The surface this binder covers has two parts: an exposed strand edge lined with aromatic side chains, and a neighbouring patch of helix and loop. It belongs to an antirestriction protein from Marinobacter. Every complex described here is a computer model, and every binding outcome is a prediction drawn from those models.

Target sequence: MLVEPTVFDLMGKHCKTYSGAYWDFYKLSNGGFFMAPSGQETYALSNADNYADVELSAEATGIAIALLAYSRLSFTSSSASHTFSSQYHWVREFARNHPESTQIFRFTD

Starting binder, a 92-residue minibinder: QEIEKLKFRLREGESLASRIMDFMAELPIGFPVAFAFFAENGDELFILVTRLADDRYRVTIEDNDGERSFDVDYDEARRIVSEAFDRFEARQ

A model of the two together, with the target as the first chain:
């Protein structure tokens, strides 16, 4: 699963202080994947569509951005749409039990 | 739920397109991964890769020329992916 251009675009759109980073990749035992920036310990994210302003750890930032990216990509007409949709659900499942779940879902709602 | 950090990293400015097969070598057998690329002219390229065995991959390319699938070894998968991306870029 990869959404690299979409992930970088979303990160730049939602985080004013983002100026690039190394990105680490994470595999979830349920099948999900996401990537997370490694340049800062926390990131301040804003979403104008739902008026959310949150501060998330690097890992939670990666989860939040992945949810937006997979959701967008799942609406493609490609045969890959099912793969993106599956990834969305697996990452969302992990996010439900994450310590920062409330802020993640506030941002992505 | 368990989480594992992969050894693979992506540096800012480095395209995962050039490193797709490096990434796939880090993944467990049977796990499909999709890669999506979008051009300003509206063209799209989708690359789906599944590692079937230690040195066997299923690669599906979907672009303006249609969809095609290959069950091949690692070196051939790298060639197919590279050529698909080169054709996609050449159309720009």
């Amino acid at each position: 699963m990869l959404v690299e251009p979409t992930v970088f675009d979303l990160m730049g759109k939602h985080c004013k202080t983002y100026s690039g980073a190394y990105w680490d990749f994470y595999k979830l035992s349920n099948g999900g994947f996401f990537m997370a920036p490694s340049g800062q310990e926390t990131y301040a994210l804003s979403n104008a569509d739902n008026y959310a302003d949150v501060e998330l750890s690097a890992e939670a930032t990666g989860i939040a951005i992945a949810l937006l990216a997979y959701s967008r990509l799942s609406f493609t007409s490609s045969s890959a749409s099912h793969t993106f949709s599956s990834q969305y659900h697996w990452v969302r499942e992990f996010a439900r039990n994450h310590p920062e779940s409330t802020q993640i879902f506030r941002f992505t709602d | 739920q368990e989480i594992e950090k992969l050894k693979f990293r992506l540096r800012e400015g480095e395209s995962l397109a050039s490193r797709i097969m490096d990434f796939m070598a880090e993944l467990p057998i049977g796990f499909p991964v999709a890669f999506a690329f979008f051009a300003e002219n509206g063209d799209e390229l989708f690359i789906l890769v599944t590692r079937l065995a230690d040195d066997r991959y299923r690669v599906t390319i979907e672009d303006n020329d249609g969809e095609r699938s290959f069950d091949v070894d690692y070196d051939e998968a790298r060639r197919i992916v590279s050529e698909a991306f080169d054709r996609f870029e050449a159309r720009q």

The binder's first strands run along target residues Ala21 to Ser29, pairing backbone to backbone, while its later strands face the region from target Leu73 to Phe84. Each round mutates the parent, meaning the best binder so far.

Round 1 combines Pro32→Glu and Phe37→Trp, in the third strand, with Phe85→Tyr in the second helix. None of the old residues has a steady hold on the target. My guess from the models is that the trio strengthens binding, and it becomes the parent. Glu32 hydrogen-bonds to target Thr83, which a proline side chain cannot do. That is a plausible source of the gain, though not an isolated one. Trp37 only grazes target Val3, and Tyr85 makes no lasting contact.

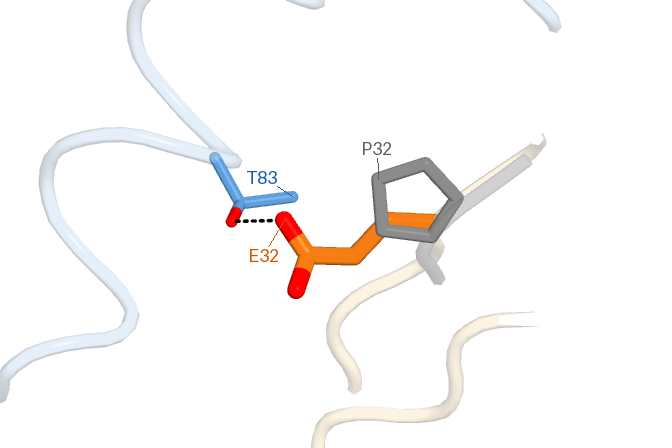
Pro32→Glu beside target Thr83, with the old side chain gray, the new one orange and the target blue. Each close-up shows one of several predicted models, with close polar atoms joined by dashes; the text follows the consensus of the predictions, so the two can differ.

Round 2 tries Lys5→Ala, Leu10→Ala and Trp37→Phe. In the first strand, Lys5 lies against target Tyr26 and forms a salt bridge with Asp24. In the second, Leu10 rests on target Phe8 and Phe25, while Trp37 is at the interface's fringe. Against the parent, predicted binding is far weaker. Ala5 loses the salt bridge, and Ala10 keeps its backbone bond to target Trp23 but no longer reaches Phe8. Either loss could be costly.

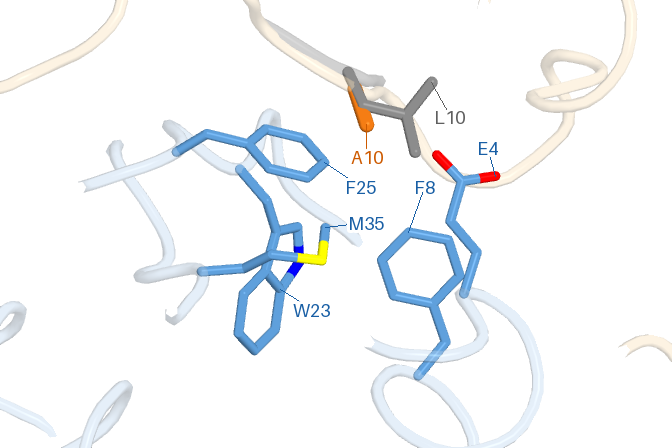
Leu10→Ala among target Phe8, Trp23 and Phe25.

Round 3 pairs Leu48→Ile with Asp54→Glu. Leu48, in the fourth strand, sits against target Ala80; Asp54 is in a loop with no regular partner. At a quick pass, the models suggest this helps binding, so both mutations carry forward. Ile48 touches the same alanine and Glu54 stays clear, so the contacts offer no explanation. Isoleucine's preference for strands may contribute.

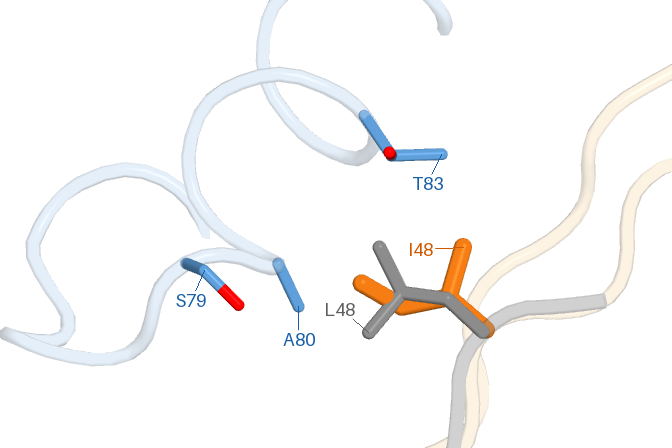
Leu48→Ile near target Ser79, Ala80 and Thr83.

Round 4 changes two loop residues, Leu6→Phe and Glu12→Met. Leu6 touches target Phe25 and Lys27, and Glu12 meets target Phe8 and hydrogen-bonds to Tyr18. Versus the parent, this variant is predicted to bind far worse. It finds no reliable placement on the target. A bulky ring might crowd the strand pairing, and methionine is a poor hydrogen-bond partner, but both ideas are speculative.

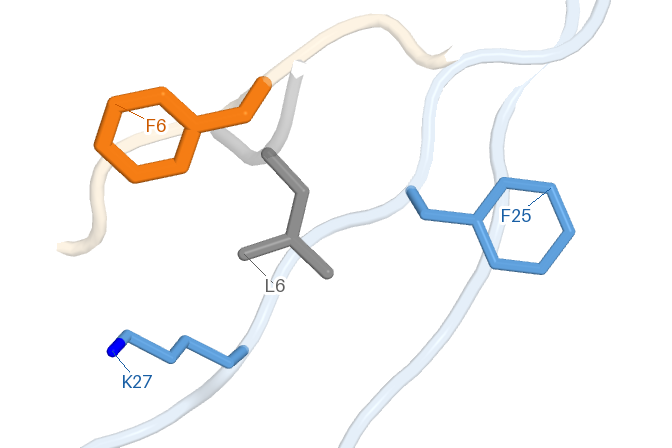
Leu6→Phe beside target Phe25 and Lys27, with the variant overlaid on the parent's pose.

Round 5 brings Ile3→Ala and Phe46→Tyr. Ile3, in the first strand, nestles among target Tyr26, Leu28, Phe34 and Phe94. Phe46, in the fourth, covers target Thr76, Ser78, Ala80 and Phe84. The pair is expected to improve binding, and it gives us a new parent. Of those partners, Ala3 keeps only Phe94, and Tyr46 lets go of Phe84, while binder Glu32 gains a backbone hydrogen bond with target Gln87. Less packing can evidently accompany a better prediction. Perhaps alanine lets the strand settle, or tyrosine's hydroxyl suits the polar target loop.

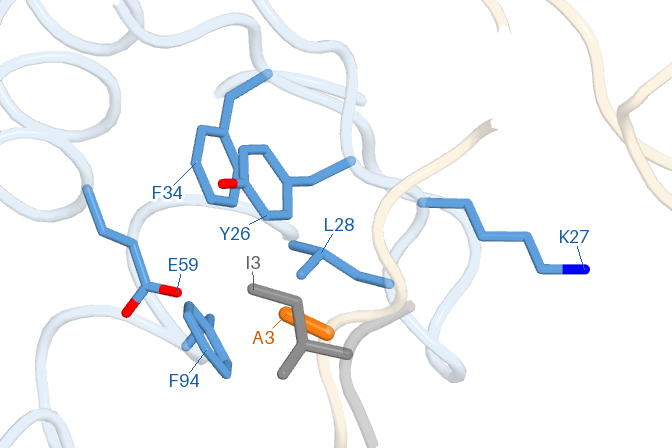
Ile3→Ala facing target Tyr26, Leu28, Phe34 and Phe94.

Round 6 tests Ala3→Leu and Phe31→Met. Ala3 touches target Phe94, and Phe31, in the third strand, lies over target Lys27 and Gly31. My guess from the modelling is that this weakens binding greatly. Leu3 regains the partners isoleucine had, while Met31 shifts to target Phe33. A flexible chain may be a poor substitute for a flat ring laid against glycine, although the leucine could also be responsible.

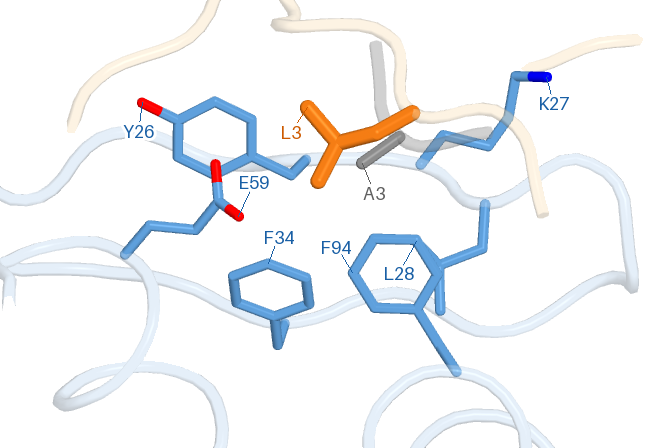
Ala3→Leu amid target Tyr26, Leu28, Phe34 and Phe94.

Round 7 makes Glu12→Ser and Met24→Leu. Glu12 contacts target Phe8, Tyr18 and Ala21, whereas Met24, in the first helix, has no steady partner. Compared with the parent, predicted binding is about equivalent, and the parent stays. Ser12 leaves Phe8 but preserves hydrogen bonds to Tyr18 and Ala21, and Leu24 remains uninvolved. Hydrogen bonding may matter more than charge at position 12.

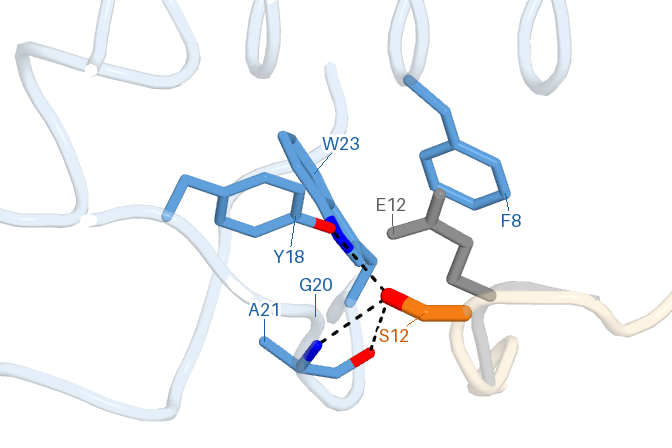
Glu12→Ser near target Phe8, Tyr18, Gly20 and Ala21.

Round 8 joins Ala3→Leu with Lys5→Pro, replacing the residues that meet target Phe94 and the Asp24/Tyr26 pair. A quick look at the prediction suggests this hurts binding badly. Leu3 spreads into the hydrophobic cluster and as far as target Glu59, while Pro5 retains only Tyr26. Proline removes the salt bridge and also lacks a backbone NH, so it probably sits awkwardly in a strand.

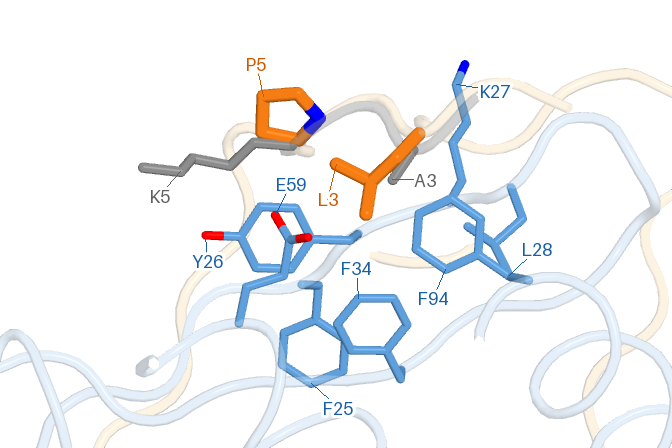
Ala3→Leu and Lys5→Pro near target Tyr26, Leu28, Phe34 and Phe94.

Round 9 couples Ala3→Leu with Val33→Phe. In the parent, Ala3 meets target Phe94, and third-strand Val33 meets target Phe33. The variant is modelled to bind far worse than the parent. Both larger side chains add contacts, with the new phenylalanine reaching target Gln87. However, binder Glu4 and Leu6 stop packing against target Lys27, so the bulk may be displacing the strand.

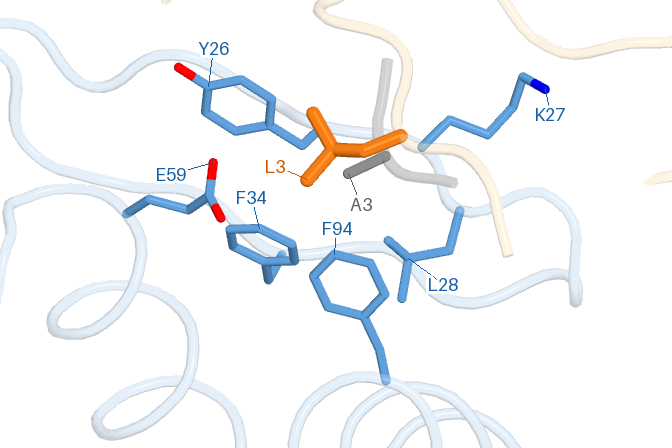
Ala3→Leu with target Tyr26, Lys27, Leu28, Phe34 and Phe94.

Round 10 introduces Ala3→Gly and Pro28→Ile. Ala3 leans on target Phe94, and the loop residue Pro28 on target Lys27. These mutations are expected to weaken binding. Gly3 merely skims the surface, Ile28 moves to target Ser29, and binder Phe31 loses Lys27. Glycine may loosen the strand, and removing proline may loosen the loop.

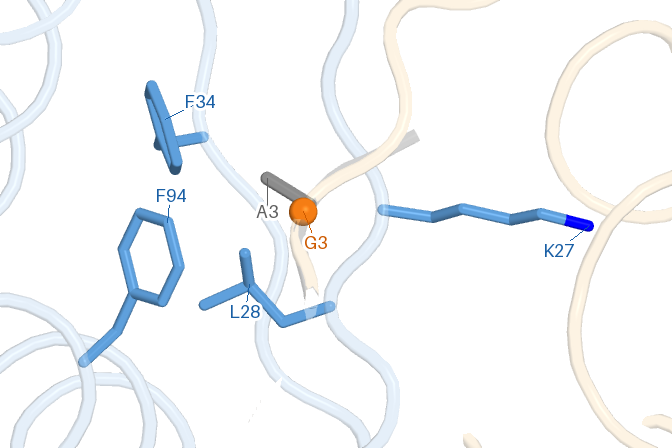
Ala3→Gly near target Lys27, Leu28, Phe34 and Phe94.

Round 11 restores two starting residues with Tyr46→Phe and Ile48→Leu. Tyr46 covers target Thr76, Ser78 and Ala80, and Ile48 shares Ala80. Going by the models, my guess is that this weakens binding. Phe46 recovers target Phe84 and Leu48 keeps Ala80, but binder Glu32 loses its bond to target Gln87. This supports tyrosine and isoleucine as a pair without separating their effects.

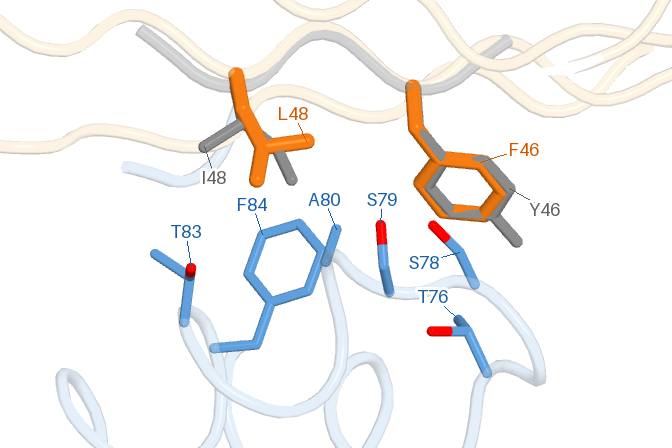
Tyr46→Phe and Ile48→Leu opposite target Thr76, Ser78, Ala80 and Phe84.

Round 12 applies Leu10→Val and Glu67→Thr. Leu10 spans target Phe8 and Phe25, and Glu67, in the sixth strand, hydrogen-bonds to target Ser79. Set against the parent, the computed binding is weaker. Val10 falls short of Phe8, just as alanine did, and Thr67 loses Ser79. Both replacements may simply lack the reach.

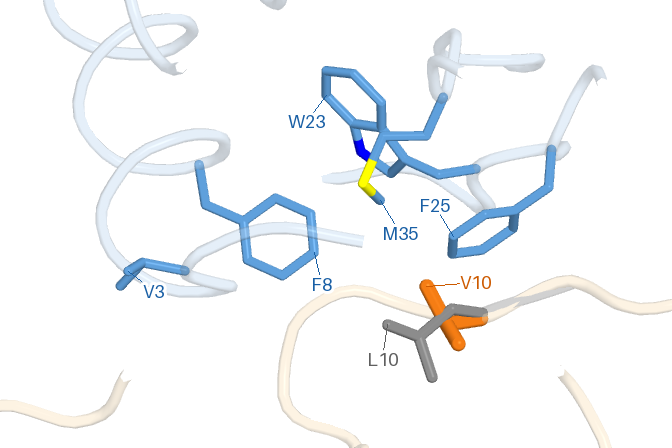
Leu10→Val beside target Phe8, Trp23 and Phe25.

Round 13 groups Glu12→Ser, Asp22→Glu and Phe31→Leu. Glu12 bonds to target Tyr18 and Ala21, helical Asp22 has no steady contact, and Phe31 covers target Lys27 and Gly31. On a quick pass, the set seems to hurt predicted binding severely. Ser12 keeps those bonds and Glu22 stays clear, but Leu31 moves to target Phe33, as methionine did. Since serine was tolerated in round 7, the missing ring is the main suspect.

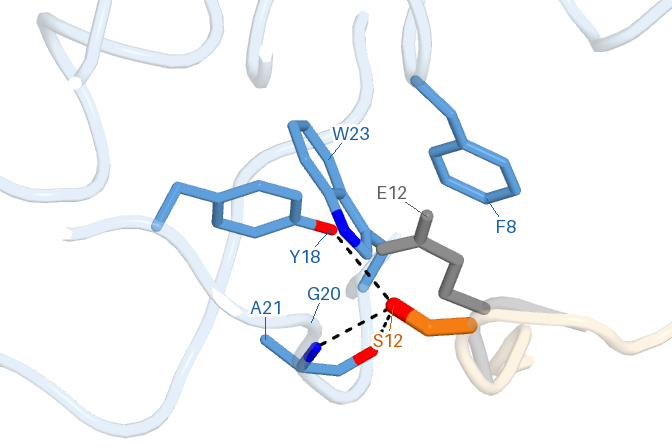
Glu12→Ser with target Tyr18, Gly20 and Ala21.

Round 14 tries Lys5→Pro, Glu12→Ser and Phe70→Tyr. Lys5 engages target Asp24 and Tyr26, Glu12 engages Tyr18 and Ala21, and sixth-strand Phe70 has no regular partner. Versus the parent, the model has this binding worse. Ser12 holds on and Tyr70 adds no contact, but the salt bridge disappears, along with binder Glu2's backbone pairing to target Ser29. Proline fraying the strand would fit that picture.

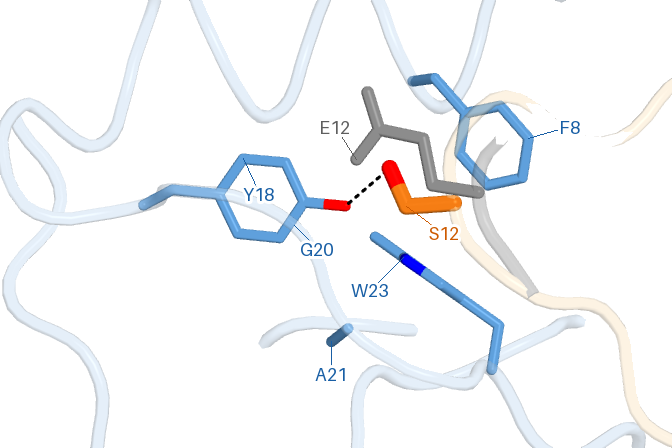
Glu12→Ser alongside target Phe8, Tyr18 and Ala21.

Round 15 uses Lys5→Leu and Ile48→Thr, altering the residues on target Asp24 and Tyr26, and on Ala80. The combination is expected to weaken binding. Leu5 still touches both partners but cannot offer the aspartate a positive charge. Thr48, smaller and more polar, only brushes target Ala80 and Thr83. Each probably matches its site less well.

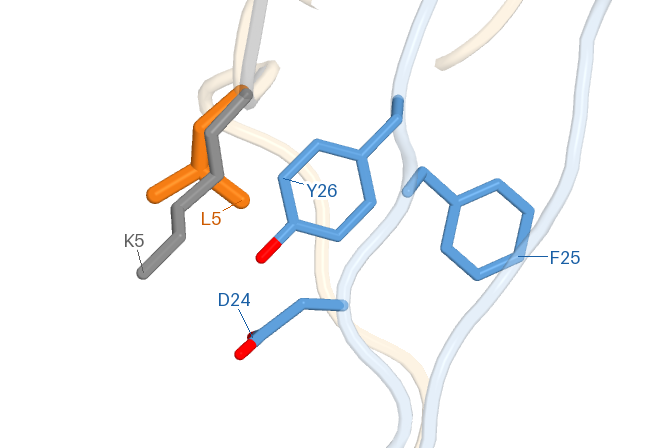
Lys5→Leu over target Asp24, Phe25 and Tyr26.

Round 16 makes Lys5→Ile and Ile48→Lys, at the salt bridge to target Asp24 and the contact with target Ala80. My guess, based on the prediction, is that this weakens binding drastically. No dependable complex emerges. The likely trouble is a greasy side chain facing an acid, a charge facing a nonpolar spot, or both.

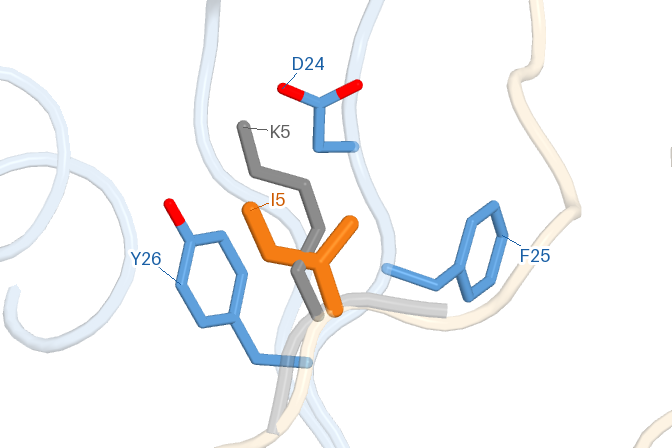
Lys5→Ile near target Asp24, Phe25 and Tyr26.

Round 17 combines Lys5→Arg, Phe31→Asp and Phe35→Ser. Lys5 pairs with target Asp24, Phe31 covers target Lys27 and Gly31, and Phe35 just grazes target Phe84. Next to the parent, predicted binding is far weaker. The binder's position is too uncertain to read contacts. Arginine preserves the charge, so I suspect the loss of two rings from the third strand, which could also unsettle the fold.

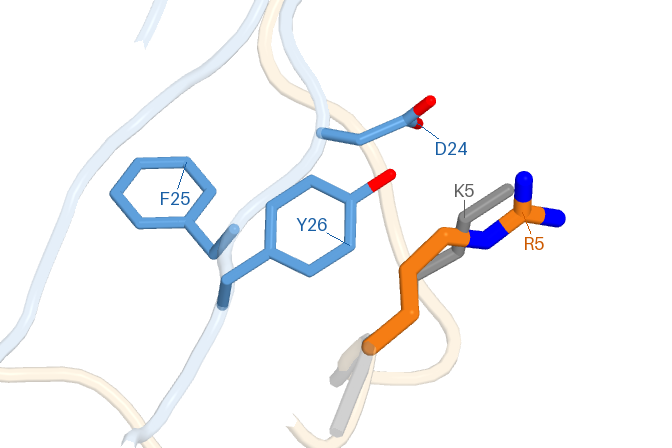
Lys5→Arg beside target Asp24, Phe25 and Tyr26.

Round 18 pairs Arg9→Ser with Pro28→Ala. Arg9, in the second strand, lies on target Tyr22, forms a salt bridge with Asp24 and hydrogen-bonds to Ser38. Pro28 touches target Lys27. A quick reading of the models suggests this hurts binding a great deal. Ser9 hardly reaches the target and Ala28 loses contact. Arginine's several roles make it the likelier cause, though binder Phe31 again slips off Lys27 when the proline goes.

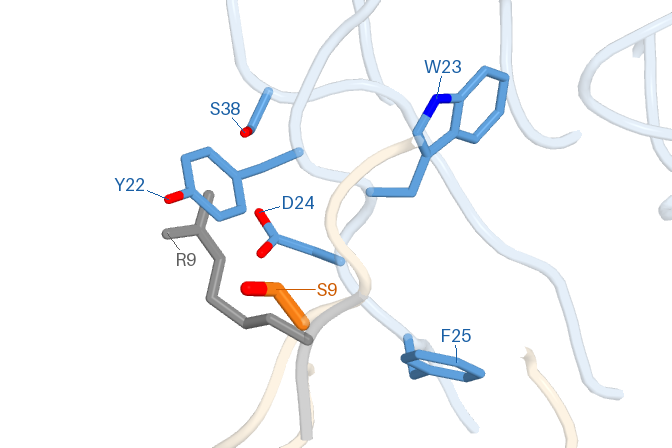
Arg9→Ser near target Tyr22, Asp24 and Ser38.

Round 19 tests Ala3→Leu, Leu10→Trp and Glu14→Ile. Ala3 touches target Phe94, Leu10 sits on target Phe8 and Phe25, and Glu14 is a loop residue without a steady partner. Versus the parent, the variant is predicted to bind far worse. It has no trustworthy pose. Tryptophan may overfill a site that alanine and valine underfill, but Leu3 has also accompanied a large drop every time.

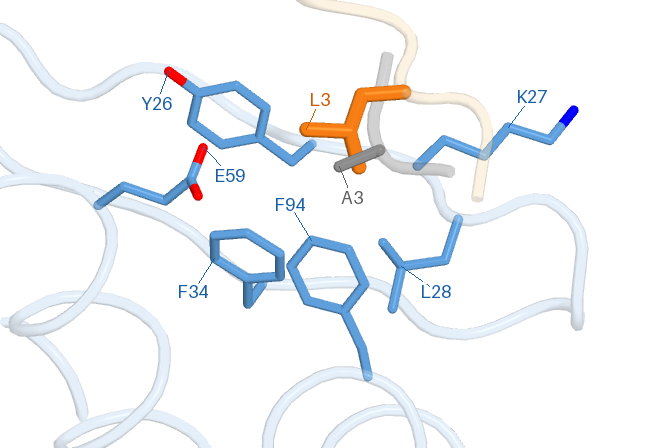
Ala3→Leu facing target Tyr26, Leu28, Phe34 and Phe94.

The best design is the parent from round 5, carrying Ile3→Ala, Pro32→Glu, Phe37→Trp, Phe46→Tyr, Leu48→Ile, Asp54→Glu and Phe85→Tyr. It is predicted to bind far better than the starting binder, with a confidently modelled interface.

Its sequence: QEAEKLKFRLREGESLASRIMDFMAELPIGFEVAFAWFAENGDELYIIVTRLAEDRYRVTIEDNDGERSFDVDYDEARRIVSEAYDRFEARQ

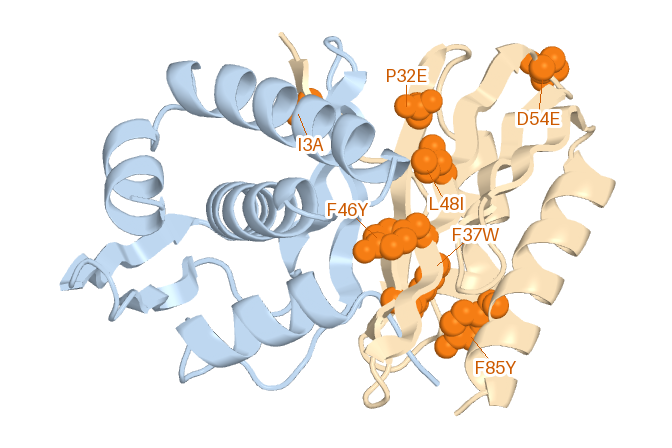
The final complex, with the target pale blue, the binder pale orange and side chains that differ from the start as orange spheres.

So what does this target want? Mutations always came in groups, which makes each single-position preference an inference. The predictions favor an unbroken backbone pairing along the target's strand edge, with binder Lys5 and Arg9 supplying positive charge to target Asp24. They favor alanine at binder position 3, leucine at 6, and a leucine at 10 long enough to reach target Phe8. Position 12 appears to need a hydrogen-bond partner for target Tyr18, either glutamate or serine.

Around target Lys27, the models prefer binder Pro28 and the flat ring of Phe31. On the helix-and-loop patch they prefer binder Tyr46 and Ile48 over target Ala80, with Glu32, Glu62 and Glu67 bonding to target Thr83, Ser78 and Ser79 respectively. They disfavor proline in the first strand, polar residues at 48, loss of the ring at 31, and extra bulk at 3, 6, 10 or 33, even where that bulk adds contacts.